Editing a nanobody against DNA-deoxyinosine glycosylase

The target was DNA-deoxyinosine glycosylase from Bacteroidota, or possibly one domain of it.

Target sequence: MIEKHPFPPFVPKDCKILVIGSFPGKESTQAKREDDWFYGAKRNQFWKLLENVYNIELKTKDDKKNLFNKAKIGITDIIESCERKENSNSDSNLINKTYNSKLAEIIETNPIDKILFTSKGVKNEFCQHFKVPENVNLITLPSPSPIYRRMSFERKAEIYKIHFPKL

Starting nanobody, numbered sequentially along the chain: EVQLVESGGGLVQPGGSLRLSCTASGMISSANRMGWYRQAPGNQRELAATIFSNGRTYYADSVKGRFTISRDKNTVYLQMNSLKPEDTAVYYCHLRRLVSLLLPISYWGQGTQVTVSS

The two are predicted to dock like this:
């Protein structure tokens, strides 16, 4: 079964930092919730990590968008559509991928100087399918997925704090 | 192949003005991004101003209101007003040519020195 990405890229004016993930989990591609957004699965740590980094509450989609507007952070994924081998949320089970056709334009029409990848696999796949801009810093974040258990939440938050901009 | 020829740098007193120019030779499409980076001694090269392929302009906070970028065909200009000692740097013209949506190619000028000193 083909799954399509449910969220358009979010790119604030004069975006300087772009967060790039792979593809949302089944909860996001199959559930209809008004407040659903990137990393919206209840066990995903992404937004909780940012709450810790910035010492704020991020309860609604609007809270998240307001933070990203203020911080000049965009967010998108590299996959526009795909299928799931064995109906799994694991990125390694994604097949028959169609890649994000807007990504190059986003990078070319914004003053992006840093890209934050939400896993090593996403960064590697990005570099295979997109030409790496020479003056853009490419950073791998520890995965916010609950499956990535070898690093504590506190350690992930330390690394996120290093790479996410000050407000 | 694309080559960038810069001019207009020099020594100026605080409060003065300079106008940098950069002409791209070779085949240029309207989708190109052109702008200016600057690098002070001991610092990393930073984006000062750019015109994106869609025509929109961007200015770093440190220069906003004092610098104006403009473009005439294959030439980009940087009008620098109210210059401060902090603006002292080598200024590099930058062109990013998008051959396809997935293949950006960057070109850099040789750099031109701007020195703001009394």
């Amino acid at each position: 079964m083909i799954e399509k990405h449910p969220f358009p890229p979010f790119v604030p004016k004069d975006c300087k930092i772009l967060v790039i993930g792979s593809f949302p989990g089944k909860e996001s591609t199959q559930a209809k919730r008004e407040d659903d957004w990137f990393y919206g699965a209840k066990r995903n740590q992404f937004w909780k990590l940012l709450e810790n980094v910035y010492n704020i509450e991020l309860k609604t989609k609007d809270d998240k968008k307001n933070l990203f507007n203020k911080a000049k952070i965009g967010i998108t994924d590299i996959i526009e559509s795909c299928e799931r081998k064995e109906n799994s949320n694991s990125d390694s089970n994604l097949i028959n991928k169609t890649y994000n056709s807007k990504l190059a334009e986003i990078i070319e029409t914004n003053p992006i100087d840093k890209i934050l990848f939400t896993s090593k696999g996403v960064k590697n796949e990005f570099c295979q399918h997109f030409k790496v801009p020479e003056n853009v810093n490419l950073i791998t974040l520890p995965s916010p997925s609950p499956i990535y258990r070898r690093m504590s939440f506190e350690r992930k938050a330390e690394i996120y704090k290093i790479h996410f901009p000050k407000l | 192949e694309v080559q960038l020829v810069e001019s207009g740098g020099g020594l100026v007193q605080p409060g003065g003005s300079l106008r940098l120019s950069c002409t791209a030779s070779g085949m240029i499409s309207s989708a190109n991004r052109m702008g200016w980076y600057r690098q002070a001694p001991g610092n990393q090269r930073e984006l000062a101003a750019t015109i994106f392929s869609n025509g929109r302009t961007y200015y770093a906070d440190s220069v906003k209101g004092r610098f104006t970028i403009s473009r005439d065909k294959n030439t980009v200009y940087l009008q620098m007003n109210s210059l401060k000692p902090e603006d002292t740097a080598v200024y590099y013209c930058h062109l990013r040519r998008l051959v396809s949506l997935l293949l950006p190619i960057s070109y850099w000028g040789q750099g031109t020195q701007v020195t703001v000193s009394s």

All structures and binding effects described here were computed, not measured.

The first design changed F to W at binder position 52, in CDR2, and L to P at position 102, in CDR3. If these edits were made, binding would probably be severely compromised. F52 had rested against target T109, N110 and P111, while L102 had only grazed target H129, F130 and K131. The variant could not be placed reliably on the target. Tryptophan may have been too bulky, or proline may have distorted the loop, but the effects could not be separated. Both edits were dropped.

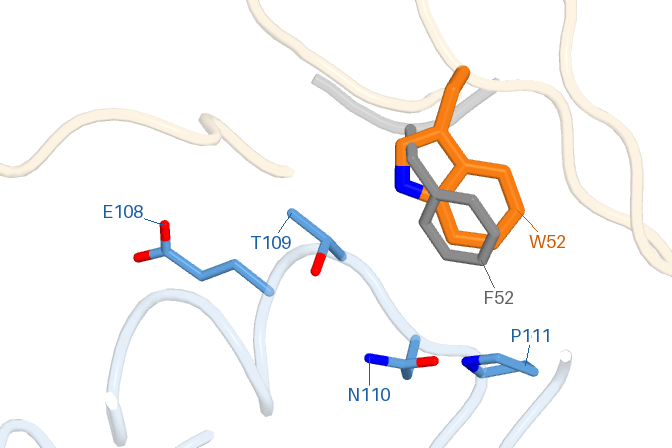
F to W at position 52, with the old side chain gray, the new one orange, and target E108, T109, N110 and P111 blue. Dashes in these pictures mark polar contacts in a single prediction; a bond that most other predictions lack is treated as absent in the text.

The next design changed F to L at position 52 and L to F at position 103, in CDR3. Put simply, the pair was predicted to make the nanobody stick far less tightly. No dependable binding arrangement emerged. Binder L103 had only brushed target K131, which made the lost ring at 52 a reasonable suspect, though neither edit was tested alone. The starting sequence stayed in place.

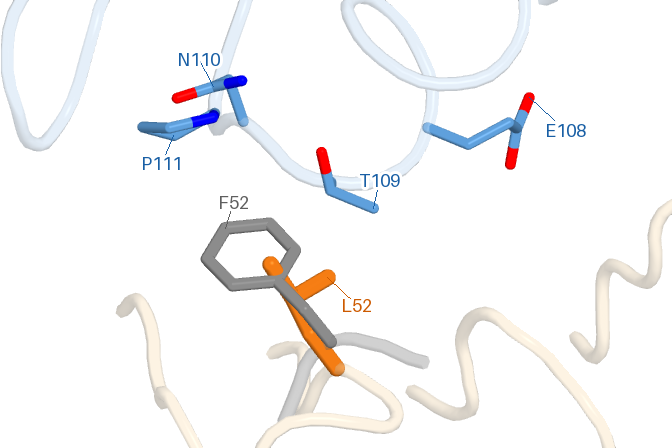
F to L at position 52, beside target E108, T109, N110 and P111.

Then came P to I at position 104, in CDR3. This variant's predicted grip was far tighter than before. Proline had leaned on target K131, whereas isoleucine nestled against target A104, I107, E108, V132 and P133 and formed a backbone-to-backbone hydrogen bond with K131. Unlike proline, isoleucine has a backbone NH to donate, and its branched hydrocarbon side chain plausibly suited this largely nonpolar patch. Binder S106 also reached target P133, while binder N54 left target T109. This became the best design so far.

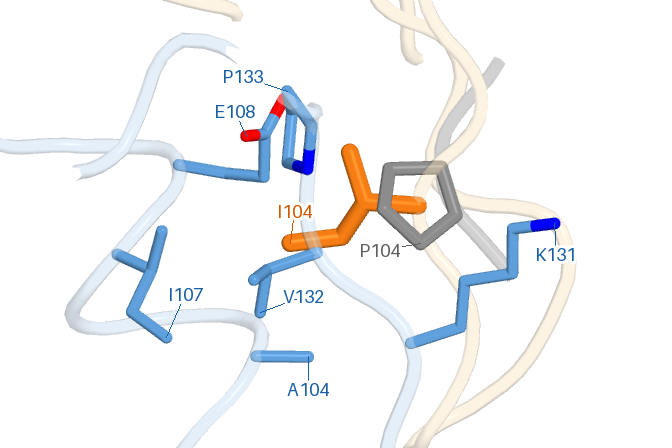
P to I at position 104, among target A104, I107, E108, K131, V132 and P133.

After I to R at position 104, the modelled interface was much less stable. Isoleucine's close fit gave way to a complex too uncertain to interpret. A long, charged side chain was probably costly to bury among target I107, V132 and P133, and isoleucine was kept.

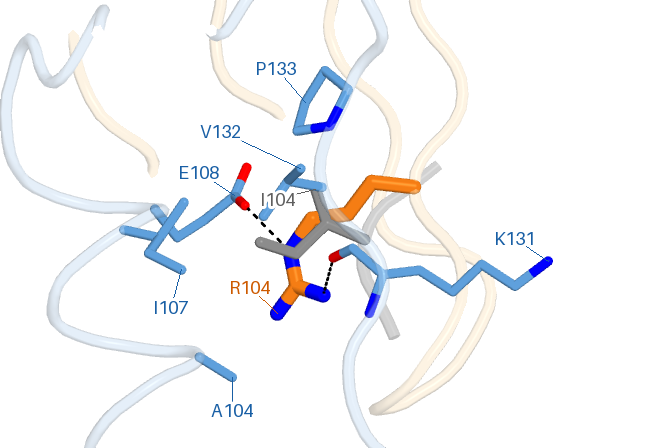
I to R at position 104, with target residues including I107, V132 and P133.

R to Q at position 97, in CDR3, gave far weaker predicted binding than the best design so far. R97 had made no consistent contact with the target, and the variant had no reliable placement, so the contacts did not explain the result. The edit was discarded.

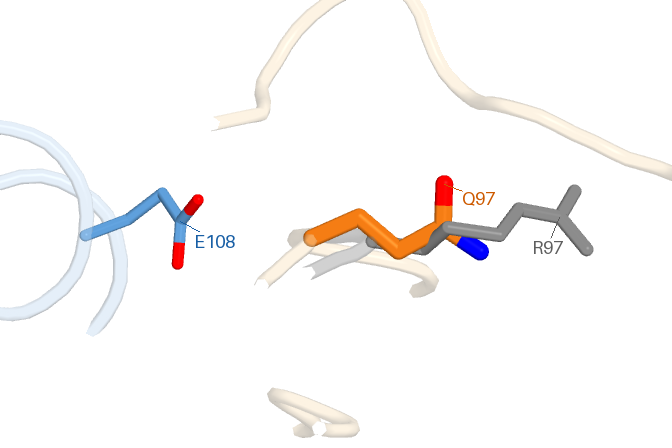
R to Q at position 97, shown with target E108.

For R to L at position 33, in CDR1, the model reported greatly impaired binding. R33 had hydrogen bonded to the backbone of target I107, E108 and N110. A leucine side chain cannot make such bonds, which may be why no convincing complex formed. Arginine stayed.

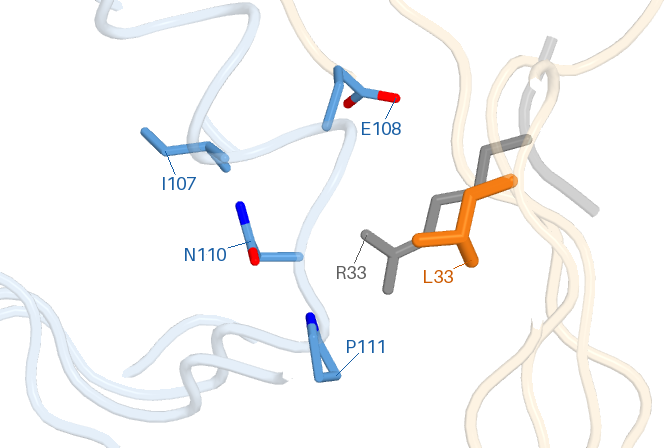
R to L at position 33, near target I107, E108, N110 and P111.

Another design combined L to R at position 102 with L to Y at position 103. With these edits, binding would probably be improved. In the best design so far, L102 had lain against target H129 and F130, its backbone bonded to that of K131. R102 kept the F130 contact and the backbone bond, and added a hydrogen bond to the backbone of H129. Y103 rested on target K131, as leucine had, while binder R33 lost its bond to the backbone of target E108. The new polar contact may have helped, but the credit belonged to the pair, and both edits were carried forward.

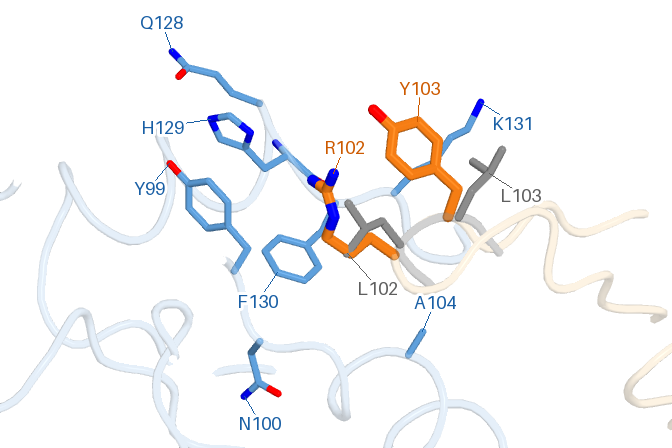
L to R at position 102 and L to Y at position 103, with target residues including H129, F130 and K131.

Next was R to S at position 33. In short, the nanobody was expected to stick more tightly. Arginine's bonds to the backbone of target I107 and N110 were replaced by bonds to target E108, from both serine's backbone and its side chain. Binder S53 also gained a hydrogen bond to E108, and binder R96 traded its salt bridge with that glutamate for bonds to the backbone of target I107 and E108. A small polar residue seemed to let its neighbours reorganize around the glutamate. This became the best design so far.

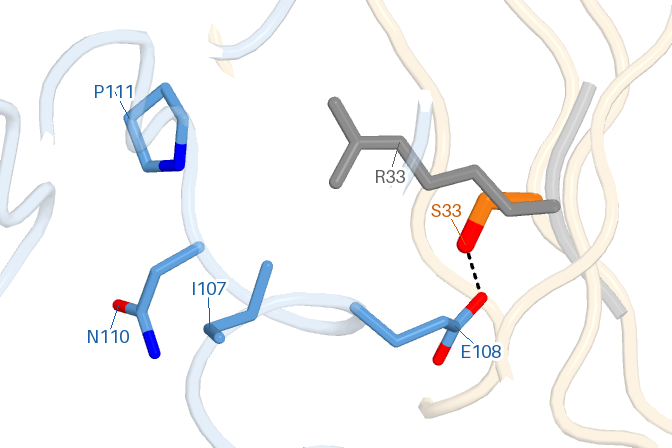
R to S at position 33, beside target I107, E108, N110 and P111.

With I to A at position 104, the computed grip was far looser. Alanine preserved the backbone bond to target K131 but gave up all of isoleucine's packing. Elsewhere, binder L101 met target S101, and binder R96 lost a bond to the backbone of target N110. The backbone bond at 104 apparently could not make up for an unfilled nonpolar patch, so isoleucine remained.

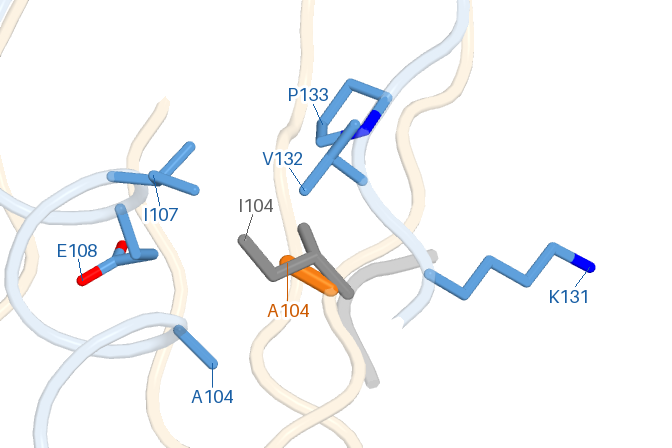
I to A at position 104, among target A104, I107, E108, K131, V132 and P133.

After S to N at position 33, the interface was predicted to be less stable. Asparagine still hydrogen bonded to target E108, but CDR2 suffered: F52 lost touch with target P111, S53 with target E108, and N54 with target T109. The larger side chain may have nudged that neighbouring loop out of position. Serine was retained.

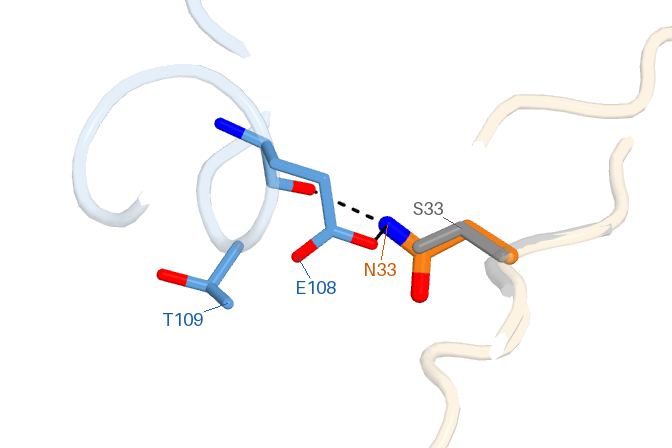
S to N at position 33, next to target E108 and T109.

S to Y at position 106, in CDR3, came out weaker in the predictions than the best design so far. Serine had touched target P133, and tyrosine spread across V132, P133 and E134. The wider contact did not account for the decline, a reminder that touching more of a target need not help. The edit was left behind.

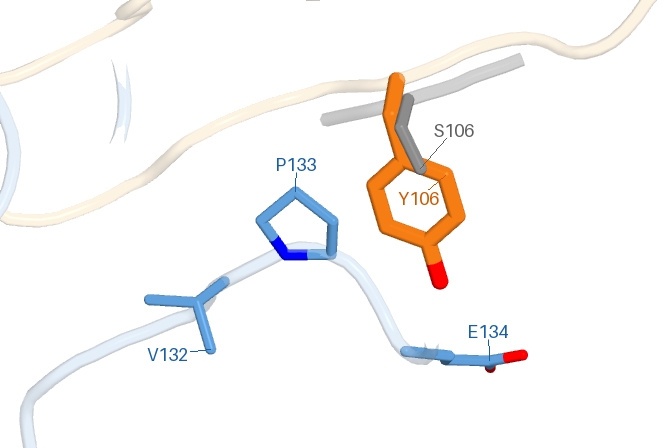
S to Y at position 106, alongside target V132, P133 and E134.

R to Q at position 97 was then tried on the updated sequence, and the model returned essentially unaltered binding. R97 had only skimmed target E108, and glutamine made no lasting contact. Binder S33 gained a bond to the backbone of E108, while binder R102 picked up target Y99 and lost its bond to target H129. Given the earlier large loss, this edit's effect seemed to depend on the surrounding sequence. It was not adopted.

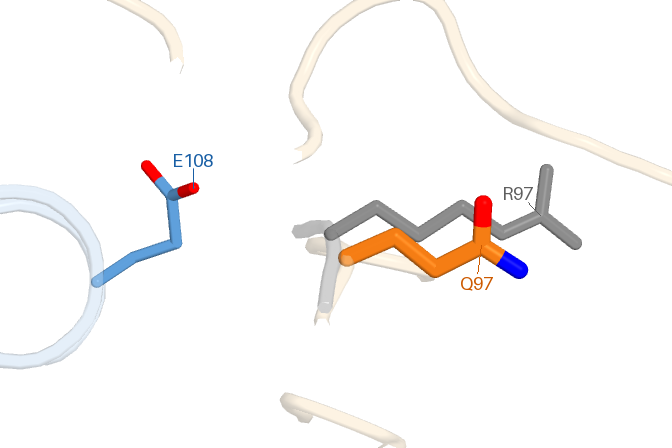
R to Q at position 97, drawn with target E108.

The following design changed Y to L at position 58, in CDR2, and R to S at position 102. If both were made, binding would probably suffer greatly. Leucine kept tyrosine's contacts with target D14 and P111. Serine kept those with target F130 and K131 but lacked arginine's bond to H129. Losses spread further, as framework Y37 and L47 parted from target N135 and P111, respectively, and binder L98 from target E108. That suggested a shift in how the nanobody sat, though neither edit could be blamed alone. Neither was kept.

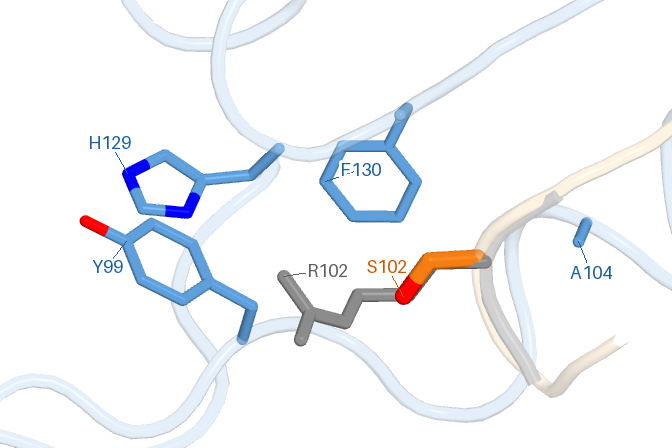
R to S at position 102, near target Y99, A104, H129 and F130.

F to T at position 52 was, put simply, predicted to make the nanobody stick much less tightly. Where phenylalanine had covered target T109, N110 and P111, threonine scarcely reached T109. Binder S33 gained a bond to the backbone of target E108, but binder S53 and N54 lost their contacts, and binder R56 lost its salt bridge to target D14. The ring appeared to help seat much of CDR2, and it stayed.

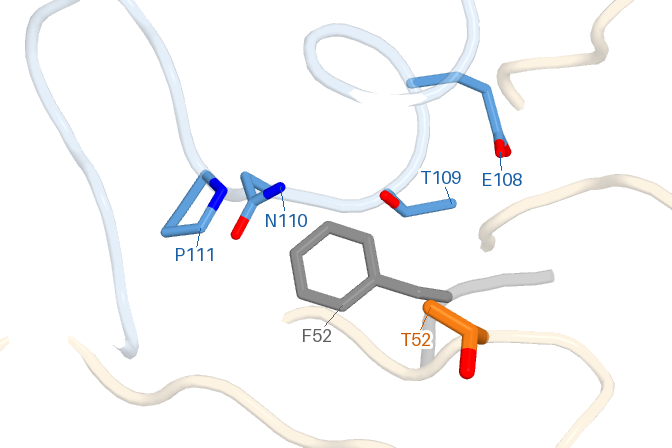
F to T at position 52, beside target E108, T109, N110 and P111.

Pairing Y to D at position 58 with I to F at position 104 left the predicted grip far looser. No trustworthy placement was found. Aspartate may have been repelled by target D14, which tyrosine had rested on, and phenylalanine may have crowded isoleucine's niche. The causes could not be untangled, and both edits were dropped.

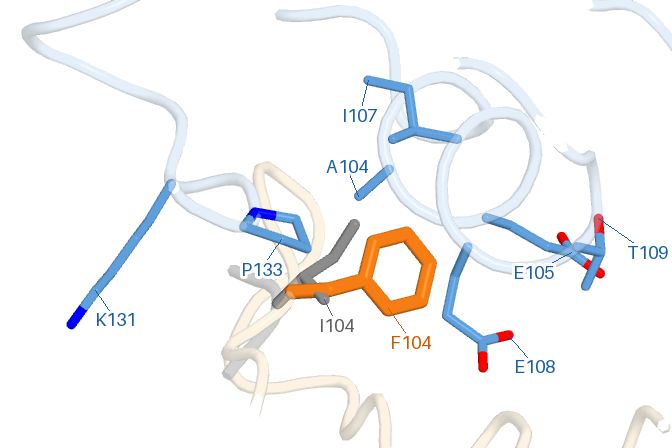
I to F at position 104, with the variant laid onto the earlier design's pose near target A104, I107, E108, K131 and P133.

After R to Y at position 102 together with I to F at position 104, the computed interface was much less stable. Y102 held on to target F130 and K131 but lost the bond to H129, while F104 touched the same residues as isoleucine had. Around target E108, binder S53 gained packing, but binder S33 lost its hydrogen bonds and binder R96 its packing. The new rings may have displaced that polar network, although neither was tested alone. This pair was also set aside.

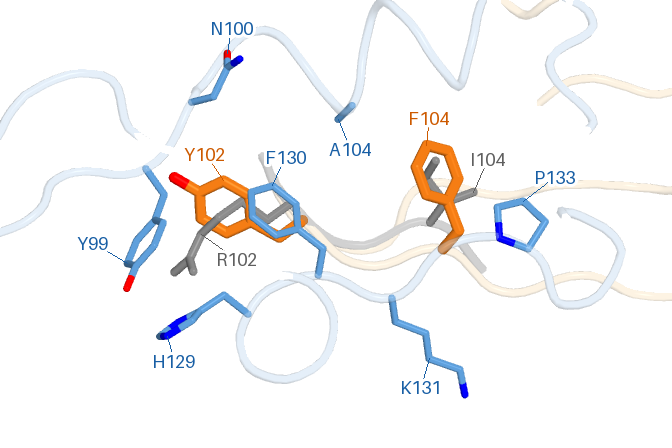
I to F at position 104 and R to Y at position 102, with target residues including A104, H129, F130, K131 and P133.

The best design overall carried R to S at position 33, L to R at position 102, L to Y at position 103 and P to I at position 104. Its predicted binding was far better than that of the start, and its interface was modelled with confidence.

Final nanobody: EVQLVESGGGLVQPGGSLRLSCTASGMISSANSMGWYRQAPGNQRELAATIFSNGRTYYADSVKGRFTISRDKNTVYLQMNSLKPEDTAVYYCHLRRLVSLRYIISYWGQGTQVTVSS

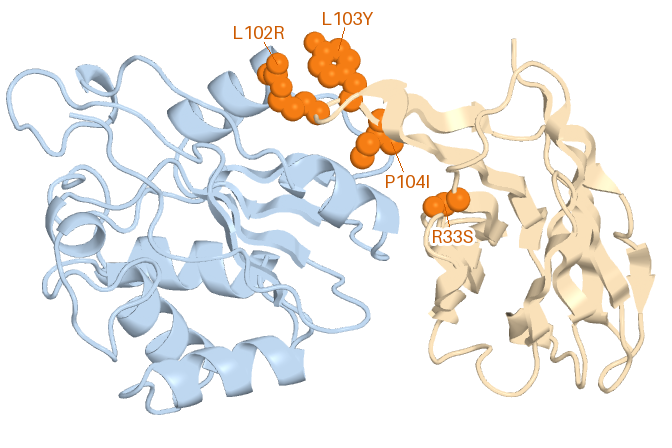
The final complex, with the target pale blue, the nanobody pale orange, and side chains that differ from the start as orange spheres.

Against this target, the predictions favored isoleucine at binder position 104, filling the patch around target I107, V132 and P133, with the binder's backbone at 102 and 104 bonded to target K131. They favored phenylalanine at 52, lying across target T109 to P111, and a small polar serine at 33, joining binder S53 and R96 around target E108. Arginine at 102 and tyrosine at 103 were favored as a pair along target H129 to K131, while binder R56 and Y58 met target D14. The edits to avoid, on the same predictions, were a charged or tiny side chain at 104, threonine at 52, leucine or asparagine at 33, and tyrosine at 106. Phenylalanine at 104, other replacements at 52 and changes at 58 also fared poorly, though they were only tried alongside other edits.